The surface this binder covers on its target, a bacterial lysozyme, is formed by helices and their connecting loops, with the end of the chain nearby. It offers charged and polar side chains, nonpolar groups and exposed backbone. All the structures and binding outcomes below come from a model, and none has been measured.

Target sequence: GTTVYPNGVKVKKGDTCTAEQAKTYFKHDLAKFEKTVNESVSVPLSQNQFDALVSLTYNIGSGAFKGSTLLKLLNKGDYQGAADQFLVWNKAGGKVMKGLVRRREAELALFLKK

Starting binder, a 73-residue miniprotein: SPEERRFLRRLASQIGSLVTTGKPFDAERMARNAQEILRAQYGSSISLDEVRAYARWAIKNPPEARKLLLEED

Modelled complex:
């Protein structure tokens, strides 16, 4: 599978899709994860918090999010405890990945941003 | 404001989804927390009673409330 980077989609003529088509596909994928967050979280979320959770869920998958300690803490109203849980999602294949660490830190910062 | 309306749509959609899926939630706590966010972060003058009314509407109208997640002003 092809990974879509957060800083945009690089598209050339003759490739799999145009930039507009890539935006449409990304938008549809986000809707699925927006629905997951909206259905799973039982406390109010600011726009920043919602976006951070959607980004996390997109990356780790809906199943992982629904079963996460992050979600359990958040639904108890423990927003700071939930925030700390972003950082635990930093592995691929059992190995800590620097790219995932950076993503989690950015998502955590967004979640805590006023 | 558009940001305030979007927040309220998401809140209603959240509640509608929680009712539909049968997940437990504390509607009064949600309303109080939501009103605090609206006042502190969005400068809203919305009263707690108005936020409660949105919550009650979403509880009584789950399919309609759930549709609000994807709507725009």
């Amino acid at each position: 599978g092809t990974t879509v980077y957060p800083n945009g989609v690089k598209v050339k003529k003759g490739d799999t899709c145009t930039a507009e088509q890539a935006k449409t596909y990304f938008k549809h994928d986000l809707a699925k994860f927006e629905k997951t967050v909206n259905e799973s979280v039982s406390v109010p979320l600011s726009q920043n918090q919602f976006d951070a959770l959607v980004s996390l869920t997109y990356n780790i998958g809906s199943g992982a999010f629904k079963g996460s300690t992050l979600l359990k803490l958040l639904n108890k109203g423990d927003y700071q405890g939930a925030a700390d849980q972003f950082l635990v999602w930093n592995k691929a294949g059992g190995k800590v990945m620097k790219g995932l660490v950076r993503r989690r830190e950015a998502e955590l910062a967004l979640f805590l941003k006023k | 404001s558009p940001e305030e309306r979007r927040f309220l749509r998401r809140l209603a959609s959240q509640i509608g989804s929680l009712v539909t899926t049968g997940k437990p939630f504390d509607a009064e706590r949600m309303a109080r927390n939501a009103q605090e966010i609206l006042r502190a972060q969005y400068g809203s003058s919305i009263s707690l009673d108005e936020v409660r009314a949105y919550a009650r509407w979403a509880i009584k109208n789950p399919p309609e409330a759930r549709k609000l997640l994807l709507e725009e002003d």

Each mutant is made from the parent sequence, meaning the best design so far, and is compared with it. Replacements are always in the binder. At the outset, the model cannot place the binder on the target with confidence.

## Mutant 1: positions 10 and 41

Arg10Tyr in helix 1, together with Gln41Arg in helix 2, is predicted to be harmful. The pair trades a positive charge for an aromatic ring at one site and adds a positive charge at the other. Neither parent nor mutant has a reliable pose, so contacts cannot explain the result.

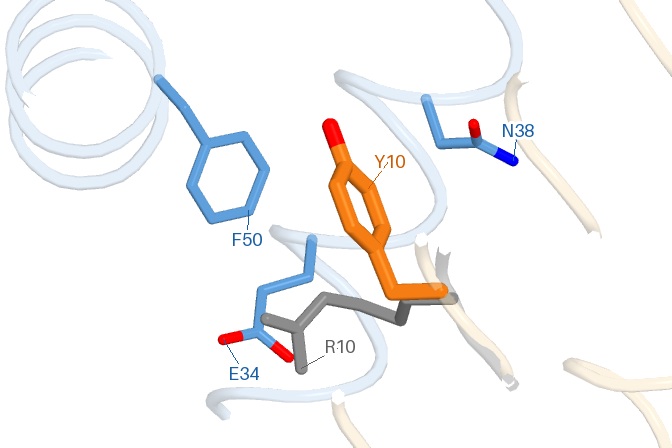
Arg10Tyr near target Glu34, Asn38 and Phe50, with the old binder laid onto the new pose, the old side chain gray, the new one orange and target residues blue. These views use one predicted model apiece and draw its polar contacts as dashes; the text counts only contacts that most of the models share.

## Mutant 2: positions 14 and 17

Gln14Ser and Ser17Leu, both in helix 1, give a predicted loss. One shortens a polar side chain, while the other swaps a hydroxyl for a larger hydrocarbon group. The binder's placement stays uncertain, and the two effects cannot be separated.

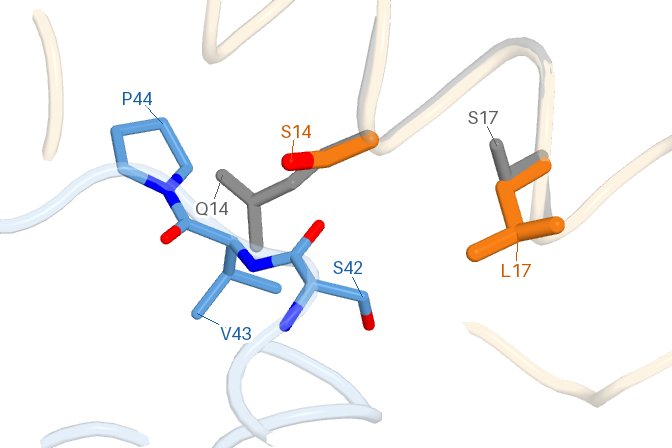
Gln14Ser and Ser17Leu near target Ser42, Val43 and Pro44, with the old binder overlaid on the new pose.

## Mutant 3: positions 6 and 10

Combining Arg6Leu with Arg10Phe is predicted to be harmful. Helix 1 exchanges two charged hydrogen-bond donors for nonpolar groups, and no dependable pose emerges. Both mutants that put a ring in place of Arg10 fare worse, although each carries a second replacement.

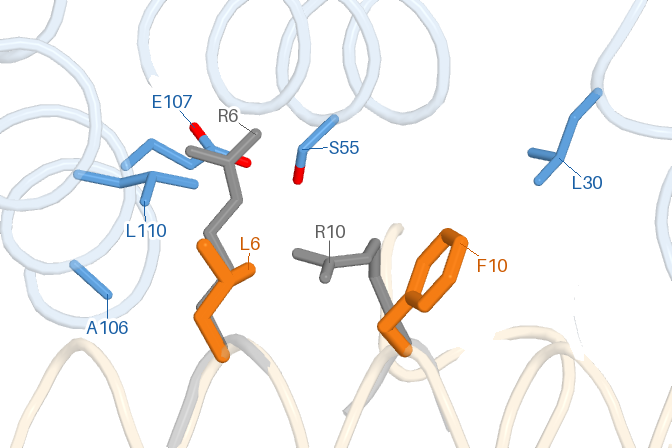
Arg6Leu and Arg10Phe with target Leu30, Ser55, Ala106, Glu107 and Leu110, the old binder overlaid on the new pose.

## Mutant 4: position 41

Gln41Asp is predicted to be harmless, leaving the design about level with its parent. The new aspartate in helix 2 grazes the target's last residue, Lys114. Their opposite charges are compatible, but so marginal a contact seems to offer little. The parent sequence keeps Gln41.

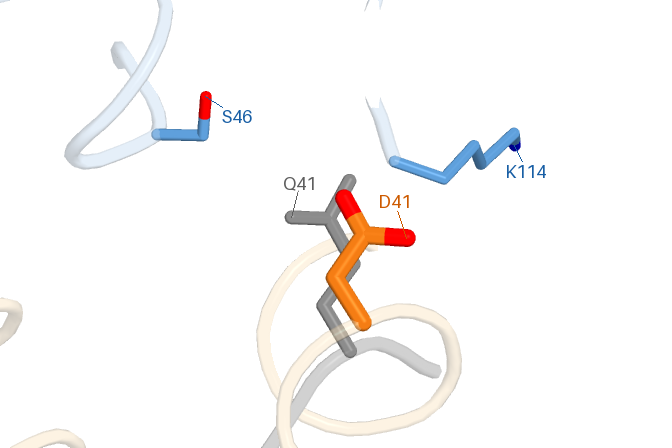
Gln41Asp beside target Ser46 and Lys114.

## Mutant 5: positions 17 and 25

With Ser17Asn in helix 1 and Phe25His in the following loop, the prediction is a loss. The first enlarges a polar side chain, and the second makes an aromatic ring smaller and more polar. Without a trustworthy pose, the cause remains open.

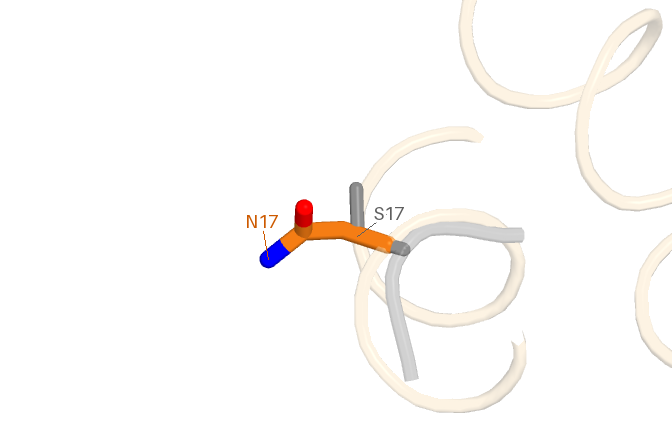
Ser17Asn, with the old binder overlaid on the new pose and no target residue close enough to draw.

## Mutant 6: positions 14 and 66

Gln14Tyr in helix 1 and Arg66Tyr in helix 4 are together predicted to be harmful. Two flexible polar side chains give way to bulky rings, and a positive charge disappears. The model still finds no convincing placement.

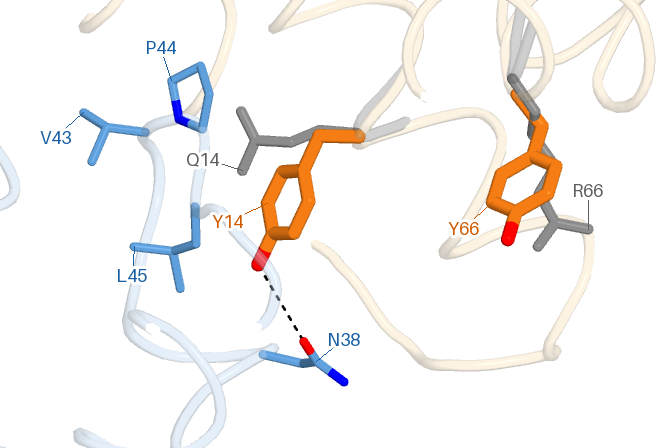
Gln14Tyr and Arg66Tyr near target Asn38, Val43, Pro44 and Leu45, with the old binder overlaid on the new pose.

## Mutant 7: position 66

Arg66Tyr alone is a predicted loss. This replacement could therefore account for the previous result, which leaves the effect of Gln14Tyr unknown. Arginine's charge or flexibility may matter here, but there are no reliable contacts to confirm it.

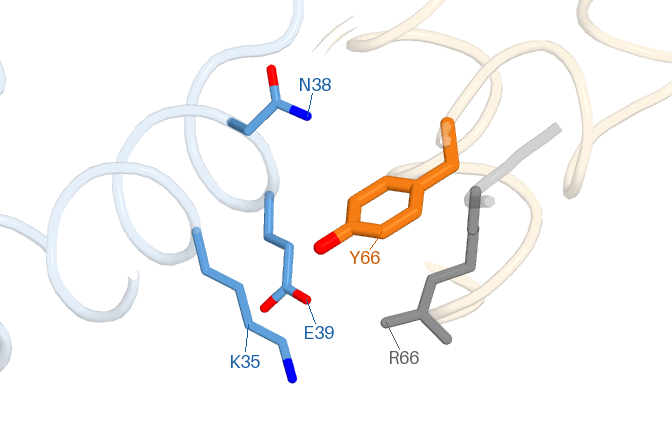
Arg66Tyr near target Lys35, Asn38 and Glu39.

## Mutant 8: position 6

Arg6Ser, in helix 1, is predicted to be harmless and is not carried forward. The pose remains unsettled. Since a small neutral residue does about as well, the long charged side chain appears dispensable in this parent.

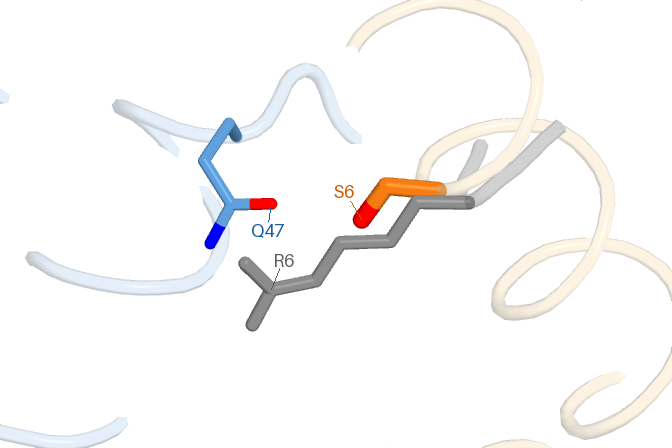
Arg6Ser near target Gln47.

## Mutant 9: positions 14 and 17

The pairing of Gln14Asp with Ser17Phe brings a predicted loss. It puts a negative charge and a large ring on neighboring turns of helix 1. Again the binder is not reliably placed, and either replacement could be responsible.

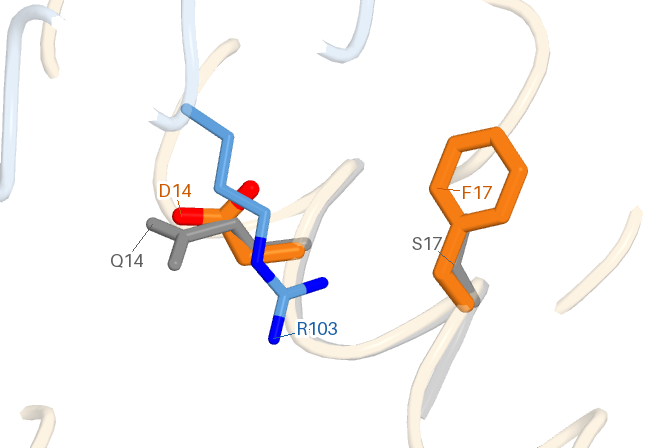
Gln14Asp and Ser17Phe with target Arg103, the old binder overlaid on the new pose.

## Mutant 10: positions 25 and 69

Phe25Ala in the loop, combined with Leu69Lys in helix 4, is predicted to be harmful. Both remove hydrophobic surface, which can serve a binder's own fold as well as its interface. The uncertain pose does not tell us whether either role is affected.

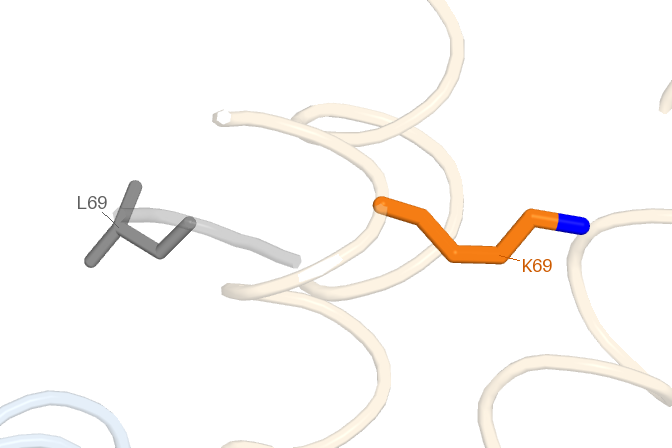
Leu69Lys, with the old binder overlaid on the new pose and no target residue within drawing range.

## Mutant 11: position 25

Phe25Tyr adds only a hydroxyl to the loop's ring, and the outcome is a predicted loss. No dependable contacts explain it. Taken with the histidine and alanine mutants, it suggests that this position prefers a large, wholly nonpolar side chain.

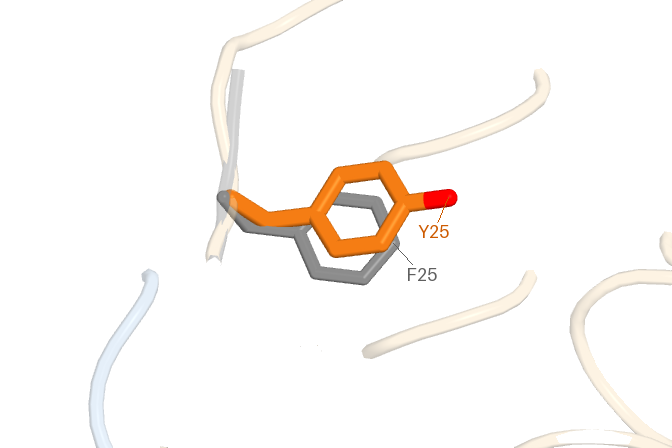
Phe25Tyr, with the old binder overlaid on the new pose and no target residue near enough to show.

## Mutant 12: positions 27 and 70

Ala27Pro in helix 2 and Leu70Tyr in helix 4 are together predicted to be helpful. The binder now has a credible pose, in which Tyr70 brushes target Ala31, Glu34 and Lys35. Its hydroxyl offers this polar patch a hydrogen-bonding group that leucine lacks.

Pro27 makes no lasting contact with the target, though proline at the start of a helix can stiffen the backbone. Neither replacement is tested alone, so the credit cannot be assigned. Both enter the parent sequence.

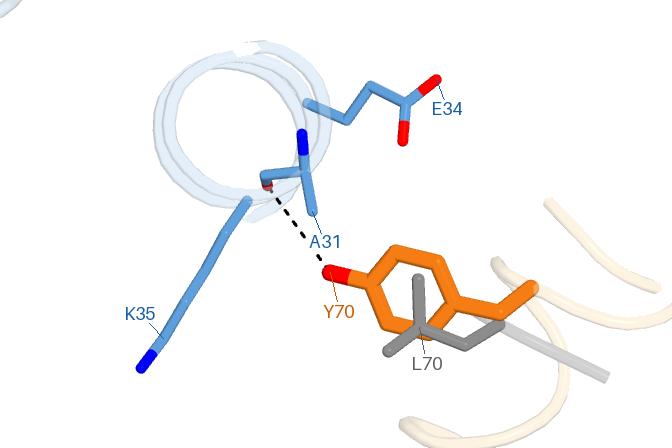
Leu70Tyr beside target Ala31, Glu34 and Lys35.

## Mutant 13: positions 25 and 69

Phe25Asn with Leu69Thr is predicted to be harmful. In the parent, the loop's Phe25 just reaches target Ser42, while Leu69 in helix 4 rests against target Glu34 and Asn38. With smaller, more polar residues at both sites, the pose becomes uncertain again. Lost hydrophobic packing is a plausible cause, consistent with the earlier mutants at these positions.

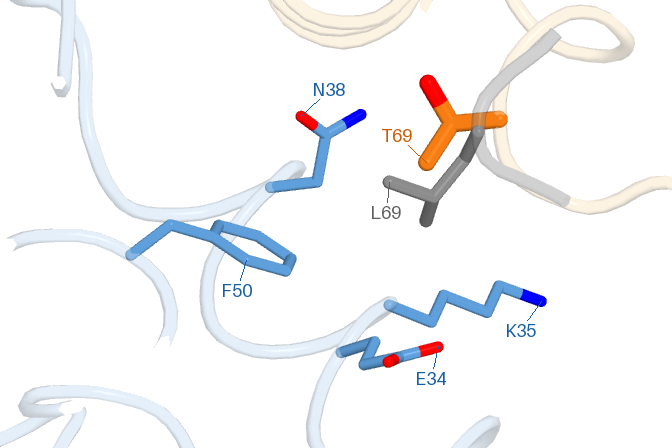
Leu69Thr near target Glu34, Lys35, Asn38 and Phe50.

## Mutant 14: position 33

Asn33Lys, in helix 2, gives a large predicted gain. The asparagine packs against target Pro44, and the lysine keeps that contact while also reaching target Tyr79. Lysine is a chain of methylene groups with a charged tip, so it can lie along nonpolar rings and leave its charge in water. That extra reach probably contributes, as may lysine's greater preference for helices. Lys33 joins the parent sequence.

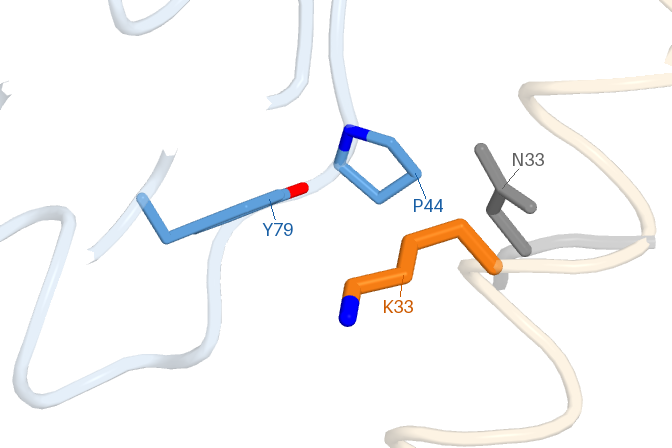
Asn33Lys with target Pro44 and Tyr79.

## Mutant 15: positions 21 and 71

Thr21Val in helix 1, along with Glu71Ala in the binder's tail, yields a predicted gain. Thr21 has no persistent target contact, whereas Val21 packs against target Glu39. Valine has threonine's shape with a methyl in place of the hydroxyl, which may suit the carbon portion of the glutamate. Position 71 has no stable contact before or after, but it sheds a negative charge, so either replacement may contribute.

Other contacts shift too. Binder Ser17 now leans on target Asn38, while Gln14's packing and Ser13's backbone hydrogen bond with that residue are lost. So is the salt bridge from binder Arg66 to target Glu39, which shows that a design can improve while giving up an attractive interaction. Both replacements are kept.

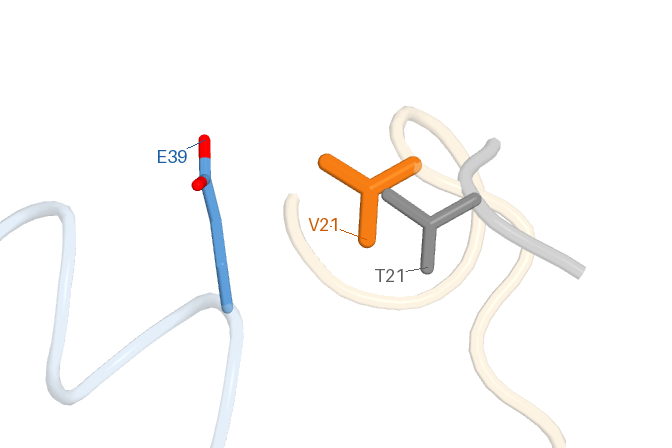
Thr21Val beside target Glu39.

## Mutant 16: position 18

For Leu18Ala, in helix 1, the prediction is a large loss. Leu18 lies against target Ser42, and alanine is too short to hold a contact. Nearby packing also goes: binder Ser17 on target Asn38, Val21 on Glu39 and Lys23 on Ser40.

In exchange, binder Ser17 hydrogen-bonds to target Asn38, Lys23 hydrogen-bonds to the backbone of Ser40, and Leu69 packs on Asn38. These do not compensate, which suggests that Leu18 helps seat this whole part of the binder.

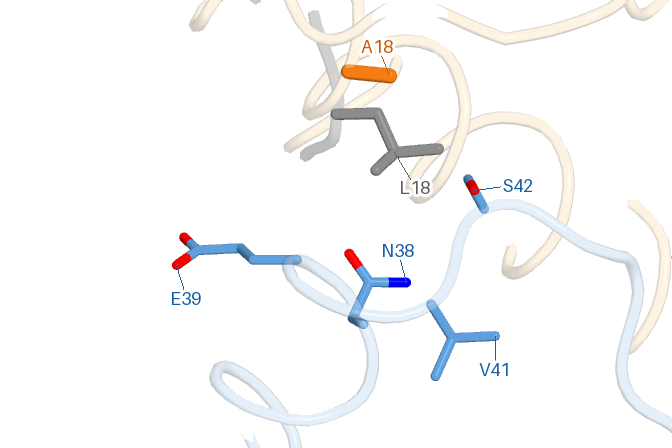
Leu18Ala with target Asn38, Glu39, Val41 and Ser42.

## Mutant 17: positions 18 and 41

Leu18Phe together with Gln41Glu is predicted to be very harmful. In the parent, Leu18 meets target Ser42, and Gln41 in helix 2 skims target Ser46, Lys113 and Lys114. The mutant can no longer be placed with confidence. A rigid ring may fit poorly where leucine sits, and the earlier neutral result for Gln41Asp points toward position 18. However, that result comes from a different parent, so the glutamate cannot be excluded.

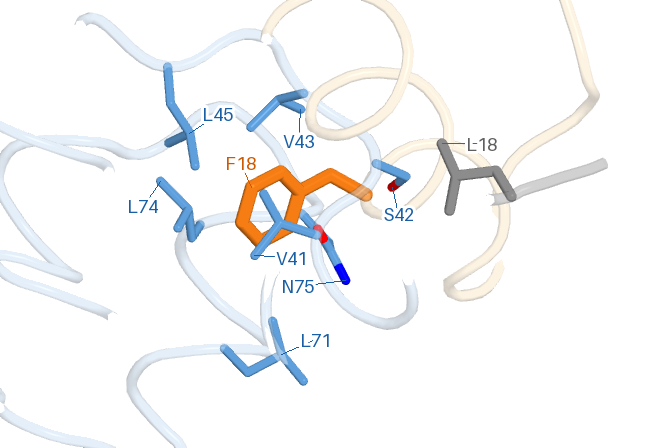
Leu18Phe laid onto the earlier design's pose, with target Val41, Ser42, Val43, Leu45, Leu71, Leu74 and Asn75.

## The resulting design

The best design is mutant 15, which carries Thr21Val, Ala27Pro, Asn33Lys, Leu70Tyr and Glu71Ala. It shows a large predicted gain over the start, and its modelled interface is confident.

Final sequence: SPEERRFLRRLASQIGSLVTVGKPFDPERMARKAQEILRAQYGSSISLDEVRAYARWAIKNPPEARKLLYAED

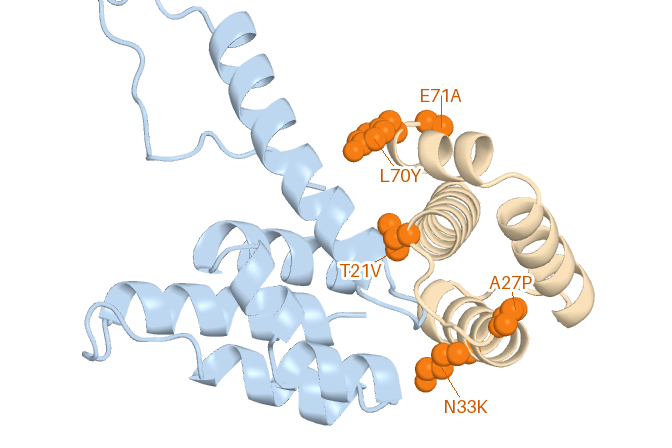
The whole final complex, with the target pale blue, the binder pale orange and the side chains that differ from the start as orange spheres.

## What the predictions favor on this target

The center of the site is the target loop from Val41 to Ser46, where the predictions favor close packing by hydrocarbon groups. Binder Leu18 covers Ser42, and Met30 spans Ser42 to Pro44. Lys33, Ala34 and Ile37 gather around Pro44, while Phe7 lies on Leu45 and Ser46. Single replacements give the firmest evidence: leucine over alanine at 18, and lysine, long enough to reach target Tyr79, over asparagine at 33.

The target's exposed backbone takes hydrogen bonds from long polar side chains. Binder Gln14 bonds to the backbone of Val41 and Val43, Arg10 to that of Leu45, Tyr42 to that of Gln47, and Arg29 to that of Lys76. Arg10 also engages Gln47 and packs on Phe50. These roles rest on the modelled structure, since none is tested by a single replacement.

Along the target helix from Glu34 to Ser40, small side chains fit closely: binder Ser13 bonds to Asn38, Ser17 packs on Asn38 and Glu39, and Val21 on Glu39. Beside them, binder Lys23 rests on Ser40. From helix 4, Tyr70 supplies a hydrogen bond to target Glu34, and the nonpolar Leu69 meets target Phe50.

The predictions argue against shrinking Leu18, replacing Phe25 even with tyrosine, and putting tyrosine at 66. With less certainty, because the replacements come in pairs, they also disfavor rings at 10 and 18, changes to Gln14, larger residues at 17 and polar residues at 69.